# Varying a minibinder against a Caballeronia metal ABC transporter ATPase

The target was a metal ABC transporter ATPase from Caballeronia, or possibly one domain of it.

Target sequence: MGVGMQIACVGFAGSTALEGEAGVELVRLERFAKRIAGCHLAIEALHDHGGRALYDARLDLITRDYELIPVEHCTDADPNAAVHRAFDSAIRLLERESAASR

Starting binder: SNFEDREETIAEFIRRYDEIEAIASEVERERAMQALARDIAAAPKEPWNPPDEVYEENLERFSPAAAAEFRRERAQQ

Structure prediction before any mutation:
């Protein structure tokens, strides 16, 4: 009974390595499984022309009632870094809620 | 033997993550995280499929291009 995830890669093909790294990030959400049913992770390649691509990682948390909690998106030249920072933001948001509920 | 692949649970992955986070050496920590990522990628997974409308609506709010791509892929099924 864990937190679910769907990944959408836009403008580039995903990889097993990217899925594995996102899976490690998902483990970080498992302590919140009573509140969060899952998340949607969208990773979009922004620029191919004339340079290295940038990757925008957008994460939405979905509650057990299927309500959306948006998380601030993150951009990086390394898609793993963008994903990691997006999950950092989600964790901080969830941790603030846990502290407030005490 | 592949019992670890079938028997690894979310609880085991959580425990490994917490142990890895406590590793003082950055090099060892990074290597252990990469190994965890490979094991997670290889583990059997149950699909998580919320209603398509929920997923599509979330994409539309943050990336209309991604939502359009998702709709196109659905229509090709």
């Amino acid at each position: 009974m864990g937190v679910g995830m769907q990944i959408a890669c836009v403008g580039f093909a995903g990889s097993t390595a990217l899925e594995g790294e996102a899976g490690v990030e998902l483990v970080r959400l498992e302590r919140f499984a009573k509140r969060i049913a899952g998340c949607h992770l969208a990773i979009e390649a922004l620029h191919d022309h004339g340079g290295r691509a940038l990757y925008d990682a957008r994460l939405d948390l979905i509650t057990r009632d299927y309500e959306l909690i948006p998380v601030e998106h993150c951009t990086d030249a390394d898609p793993n870094a963008a994903v990691h920072r997006a999950f950092d933001s989600a964790i901080r948001l969830l941790e603030r809620e846990s502290a407030a509920s005490r | 033997s592949n019992f670890e692949d079938r028997e690894e649970t979310i609880a085991e992955f959580i425990r490994r993550y917490d142990e890895i986070e406590a590793i003082a050496s950055e090099v060892e920590r990074e290597r252990a995280m990469q190994a965890l990522a490979r094991d997670i990628a290889a583990a059997p997974k149950e699909p998580w499929n919320p209603p398509d409308e929920v997923y599509e609506e979330n994409l539309e709010r943050f990336s209309p291009a991604a939502a359009a791509e998702f709709r196109r892929e659905r229509a090709q099924q």

All structures and changes in binding were computed, not measured.

## The target's sheet and helix

The first step, p.Asn58Ser in the binder's third helix, was predicted to improve binding. Asparagine had rested against target His40 and Leu68. Serine kept both contacts and hydrogen-bonded to target His40 and Asp60, suggesting that a short hydroxyl side chain suited this polar patch. This variant became the working design, the base for further mutations until another surpassed it.

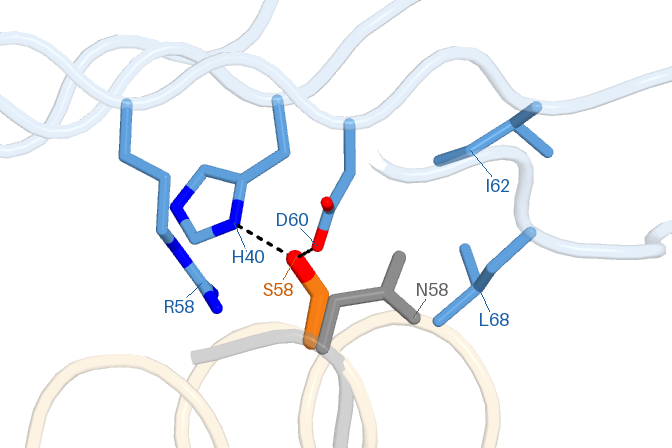
The p.Asn58Ser site, with the old side chain gray, the new one orange, and target residues including His40, Asp60 and Leu68 blue. These views use one predicted model apiece and draw its polar contacts as dashes; a bond that most other predictions lack is treated as absent in the text.

The pair p.Tyr17Arg + p.Glu57Asn was expected to hurt. In the binder's first helix, Tyr17 had covered target Val24, Val27 and Arg28; arginine lost Val27 and brought a positive charge near Arg28. Binder Asn57 also drew back from target Leu68. Repulsion or thinner packing could have been responsible.

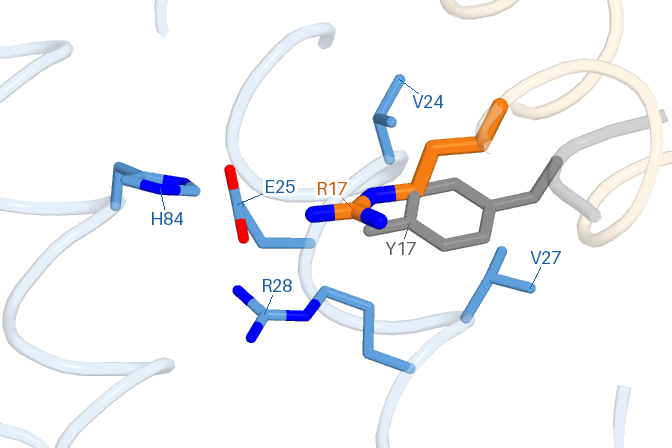
Mutation p.Tyr17Arg beside target Val24, Val27 and Arg28.

With p.Ile10Val + p.Pro51Gly, the design was inferior by the score. The shorter valine only grazed target Glu30, where isoleucine had packed, and glycine in the binder's loop gave up proline's contact with target Tyr66. Both mutations removed side-chain surface, but their effects could not be separated.

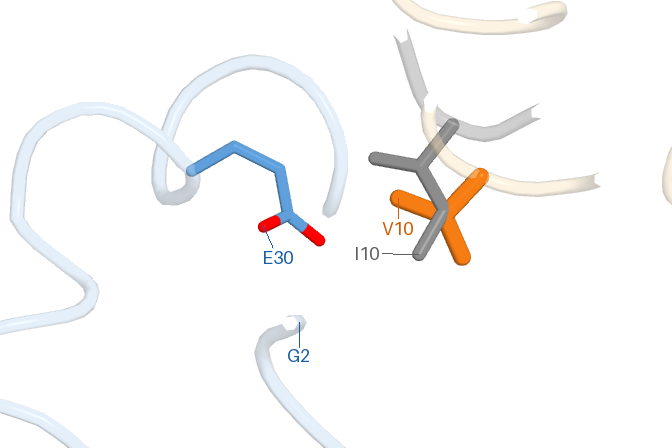
Mutation p.Ile10Val with target Gly2 and Glu30.

Combining p.Leu36Val + p.Ala37Arg + p.Leu59Val + p.Phe62Ile was predicted to impair binding severely. In the binder's second helix, Val36 scarcely reached target Val24, which leucine had covered, while Arg37 gained a salt bridge to target Glu21. Binder position 59 stayed peripheral, and Ile62 added target His40 and Asp60 to phenylalanine's contacts with Ala42 and Arg58. These contacts did not explain so large a loss.

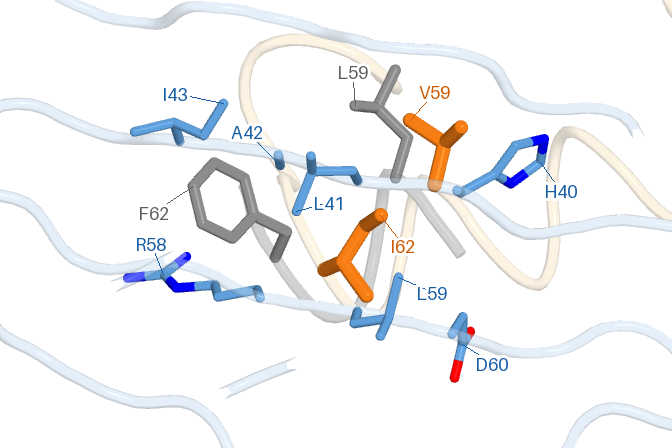
Mutations p.Phe62Ile + p.Leu59Val near target His40, Ala42, Arg58 and Asp60.

The step p.Ala41Tyr + p.Pro51Lys + p.Ser58Met + p.Phe62Ile was predicted to destabilize the complex greatly. The binder could not be placed reliably, leaving its new contacts unknown. Methionine lacks the hydroxyl that suited target His40 and Asp60, one possible cause among several.

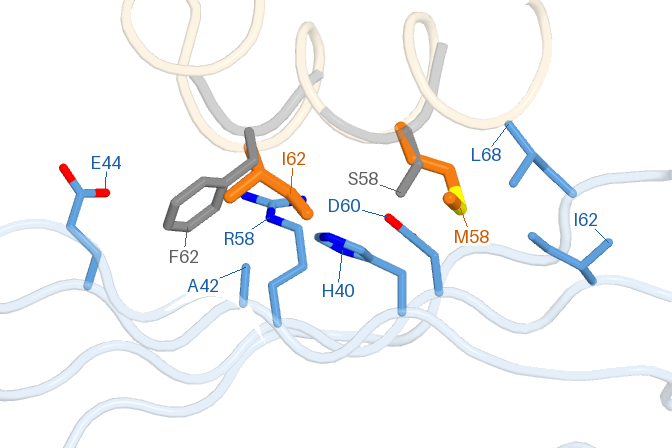
Mutations p.Ser58Met + p.Phe62Ile with target His40, Ala42, Arg58 and Asp60.

## The binder's aromatic side chains

On its own, p.Trp48Gln was expected to hurt badly. This loop tryptophan had lain across target Gly4, Met5, Gln6, Ala37, Gly38, Cys39 and Ile62. Glutamine made only glancing contacts, and the binder shifted. Glycines leave a sheet's backbone exposed, and the broad indole ring probably covered that surface as a flexible amide could not.

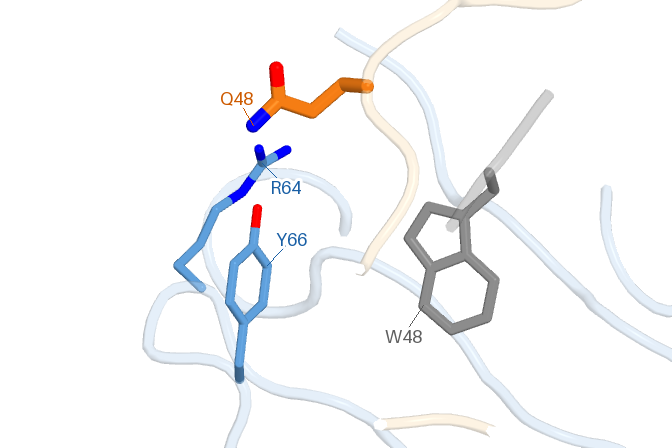
Mutation p.Trp48Gln near target Arg64 and Tyr66, with the old binder overlaid on the new pose.

Next, p.Tyr17Phe + p.Leu59Tyr was far inferior by the score. Binder Phe17 kept tyrosine's packing partners, and Tyr59 reached target Ala8 and His40, where leucine had only brushed His40. Binder Trp48, however, lost its packing and backbone hydrogen bond with target Gln6. Either the missing hydroxyl or the added bulk may have unsettled the fit.

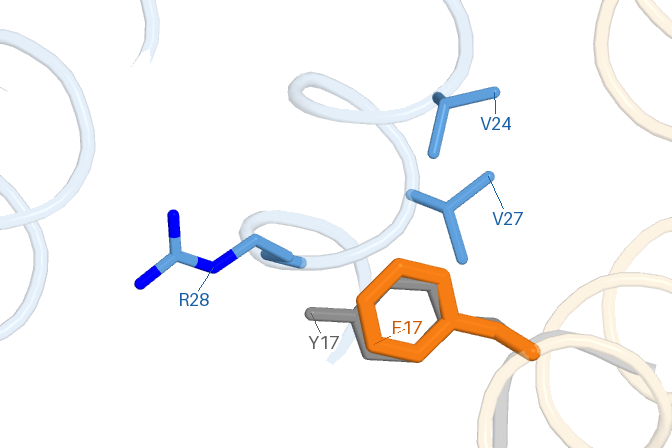
Mutation p.Tyr17Phe against target Val24, Val27 and Arg28.

## Around target Asp60

Together, p.Ser58Glu + p.Phe62Tyr were predicted to impair binding. Glutamate still hydrogen-bonded to target His40, but replaced serine's bond to Asp60 with a nearby like charge, presumably a repulsive one. Binder Tyr62 kept target Arg58 but lost Ala42.

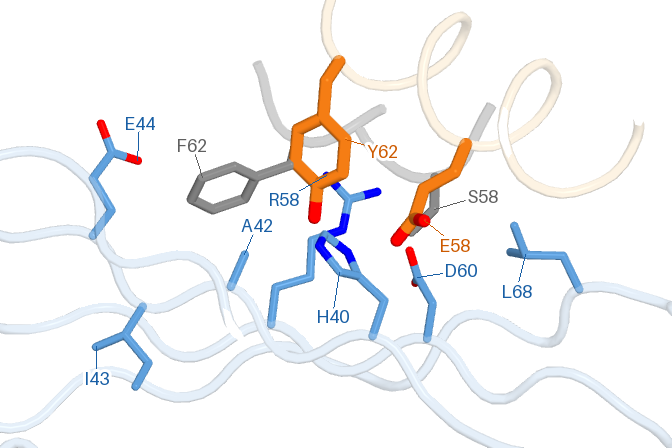
Mutations p.Ser58Glu + p.Phe62Tyr among target His40, Ala42, Arg58 and Asp60.

The pair p.Gln34Leu + p.Arg61Met was predicted to destabilize the complex strongly, and no dependable arrangement emerged. Binder Gln34 had hardly met target Glu21, whereas Arg61 had formed a salt bridge with target Asp60 and leaned on Pro70. Losing that charge seemed the likelier cause, though it was not isolated.

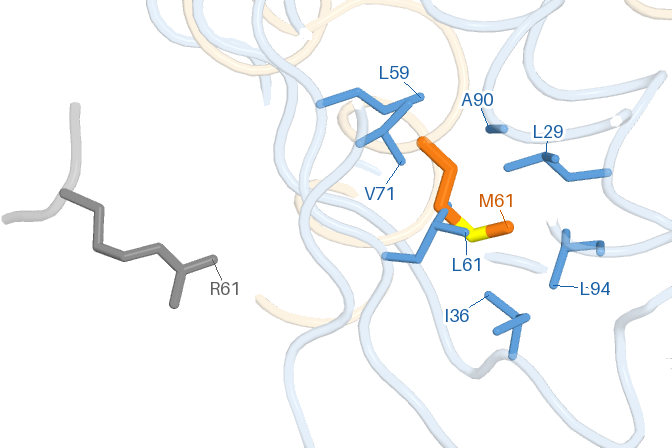
Mutation p.Arg61Met overlaid on the earlier pose, with target Leu59, Leu61 and Val71 among the residues drawn.

## Around target Val24

Introducing p.Ala37Lys + p.Val54Lys was expected to hurt. Binder Lys37 kept alanine's contacts, reached target Val24 and formed a salt bridge with Glu21. Binder Lys54 hydrogen-bonded to the backbone of target Tyr66 but lost valine's contact with target Ile62. The new polar bonds may not have repaid the cost of drawing charges out of water.

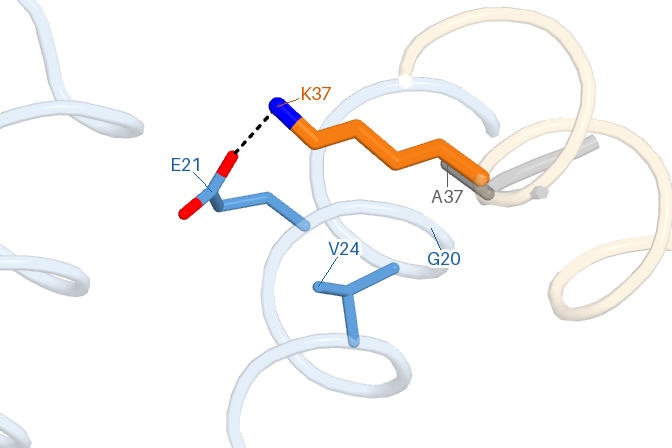
Mutation p.Ala37Lys beside target Gly20, Glu21 and Val24.

The single mutation p.Tyr17Asp was predicted to impair binding greatly. Aspartate lost target Val27 and only skimmed Val24 and Arg28. Although its charge complemented Arg28, it apparently could not replace a ring spanning the valines.

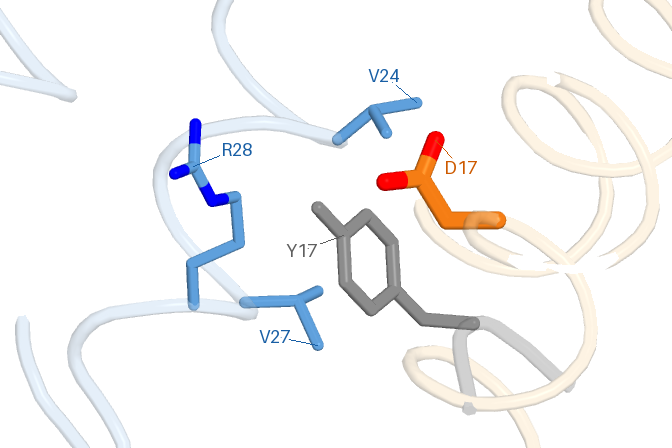
Mutation p.Tyr17Asp with target Val24, Val27 and Arg28.

## The binder's loops

The set p.Ala37Trp + p.Trp48His + p.Glu57Phe + p.Phe62Ser was far inferior by the score. Its placement was too uncertain to assign contacts. Shrinking binder Trp48 was a plausible cause, given the glutamine result, but the residues facing target Glu21, Leu68 and Ala42 had also changed.

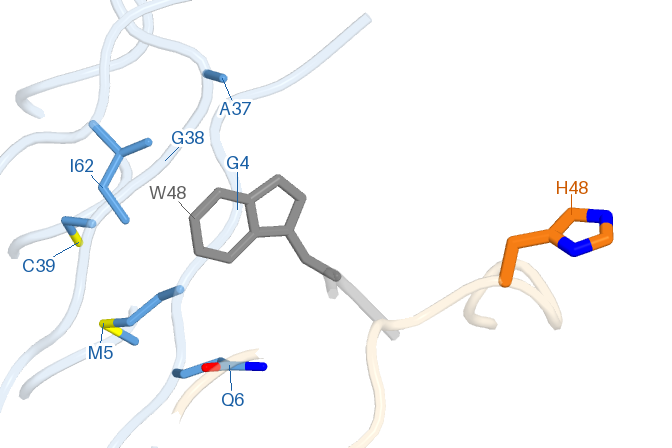
Mutation p.Trp48His overlaid on the earlier pose, near target Gly4, Gln6 and Gly38.

With p.Pro51Val + p.Leu59His, predicted binding was essentially unchanged, and the working design still carried only p.Asn58Ser. Valine lost proline's contact with target Tyr66, while histidine, like leucine, only brushed target His40. The proline contact therefore appeared dispensable here, although gains elsewhere may have compensated.

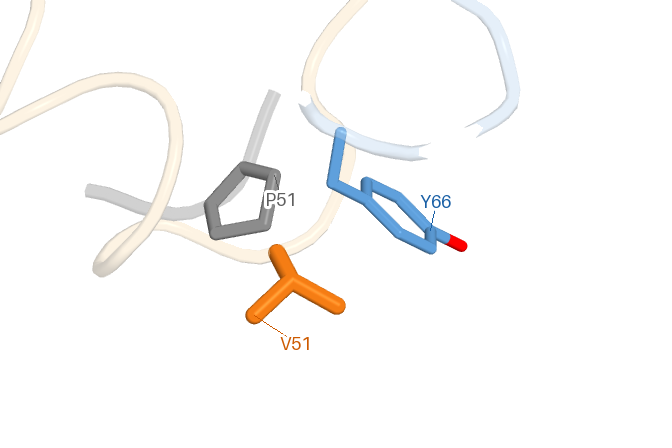
Mutation p.Pro51Val beside target Tyr66.

## The binder's N-terminal region and position 62

The step p.Asp5Phe + p.Ala35Gln was predicted to stabilize the complex and gave the next working design. Neither original residue had held a lasting target contact, nor did Gln35. Binder Phe5 lightly met target Leu26, while binder Ser1 gained hydrogen bonds to target Ile7 and Glu19. A hydrophobic side chain may have drawn the N-terminus toward the target, though neither mutation was tested alone.

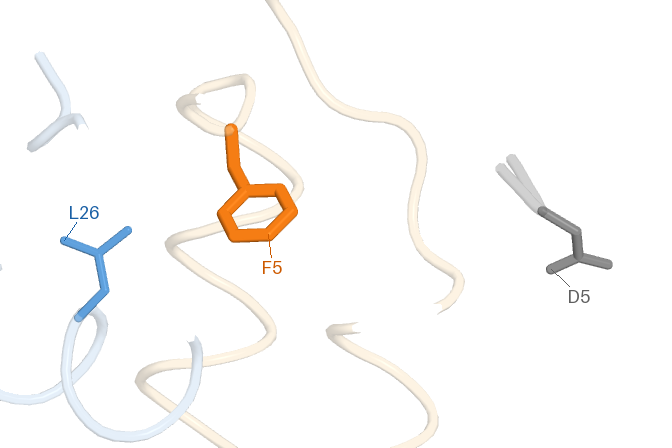
Mutation p.Asp5Phe near target Leu26, with the old binder overlaid on the new pose.

Adding p.Glu7Lys + p.Phe62Met was expected to help, and both were carried forward. Lysine gave up glutamate's hydrogen bond to the backbone of target Met1. Binder Phe62 had by then lain against target Arg58, Leu59 and Asp60; methionine exchanged Leu59 for His40 and Ala42, perhaps because a flexible chain followed the sheet more closely.

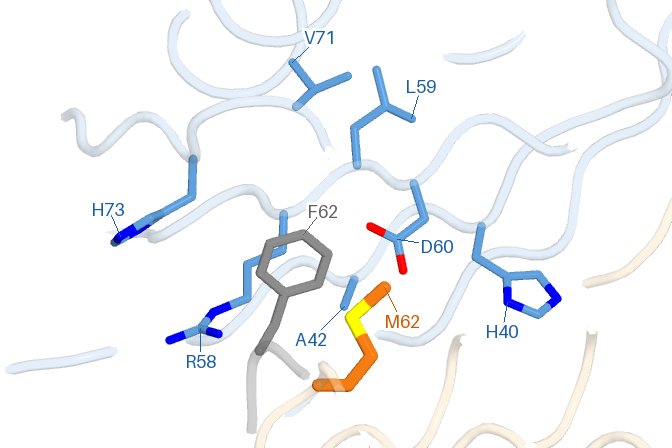
Mutation p.Phe62Met among target His40, Ala42, Arg58 and Asp60.

On that background, p.Ile10His + p.Met62Ile was predicted to impair binding sharply. Histidine added a hydrogen bond to target Glu30, but isoleucine lost target Asp60, and binder Trp48 and Asn49 lost hydrogen bonds to target Gln6. Every variant with Ile62 fared much worse, hinting that branching near the backbone was unsuitable, although other mutations always accompanied it.

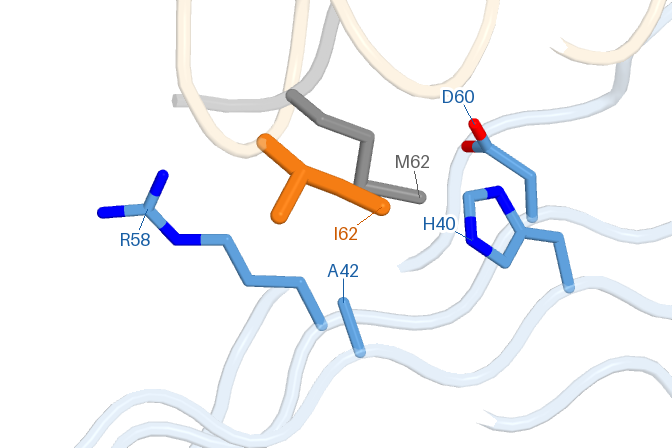
Mutation p.Met62Ile with target His40, Ala42, Arg58 and Asp60.

The combination p.Asn2Gly + p.Glu4Arg + p.Ile10Arg + p.Phe13Met was superior by the score and became the working design. Where isoleucine had simply touched target Glu30, binder Arg10 formed a salt bridge with it and hydrogen-bonded to the backbone of target Met1. Binder positions 4 and 13 stayed marginal, Gly2 loosened its contact with target Gln6, and binder Ser1 lost its hydrogen bonds. Arg10 offered the clearest explanation, but its share was not isolated.

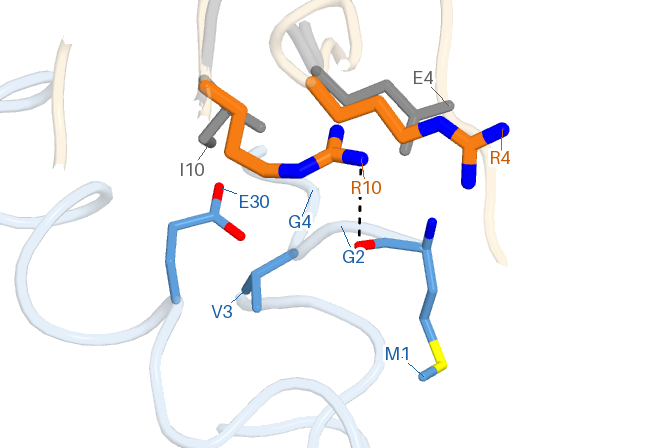
Mutations p.Ile10Arg + p.Glu4Arg near target Met1 through Gly4 and Glu30.

## The whole interface

This last working design was the best overall, far superior to the start by the score, with a confidently predicted interface. It carried p.Asn2Gly + p.Glu4Arg + p.Asp5Phe + p.Glu7Lys + p.Ile10Arg + p.Phe13Met + p.Ala35Gln + p.Asn58Ser + p.Phe62Met.

Final binder: SGFRFRKETRAEMIRRYDEIEAIASEVERERAMQQLARDIAAAPKEPWNPPDEVYEESLERMSPAAAAEFRRERAQQ

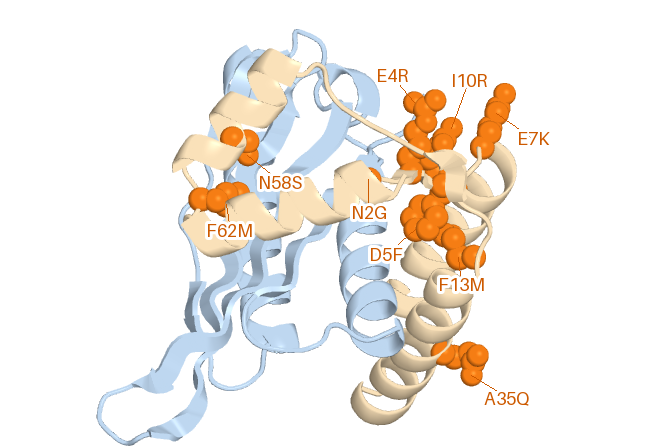
The final complex, with the target pale blue, the binder pale orange and side chains differing from the start as orange spheres.

Single mutations gave the firmest lessons. The predictions favored a broad ring at binder position 48 over target Gly4 and Gly38, tyrosine at 17 across target Val24 and Val27, and a small hydrogen-bonding serine at 58 beside target His40 and Asp60.

More tentatively, they favored binder Arg10 and Arg61 opposite target Glu30 and Asp60, binder Phe5 against target Leu26, and a flexible methionine at binder position 62. They argued against smaller polar replacements for binder Trp48 or Tyr17 and, from combined mutations, against isoleucine at 62 and like charges beside target Arg28 or Asp60.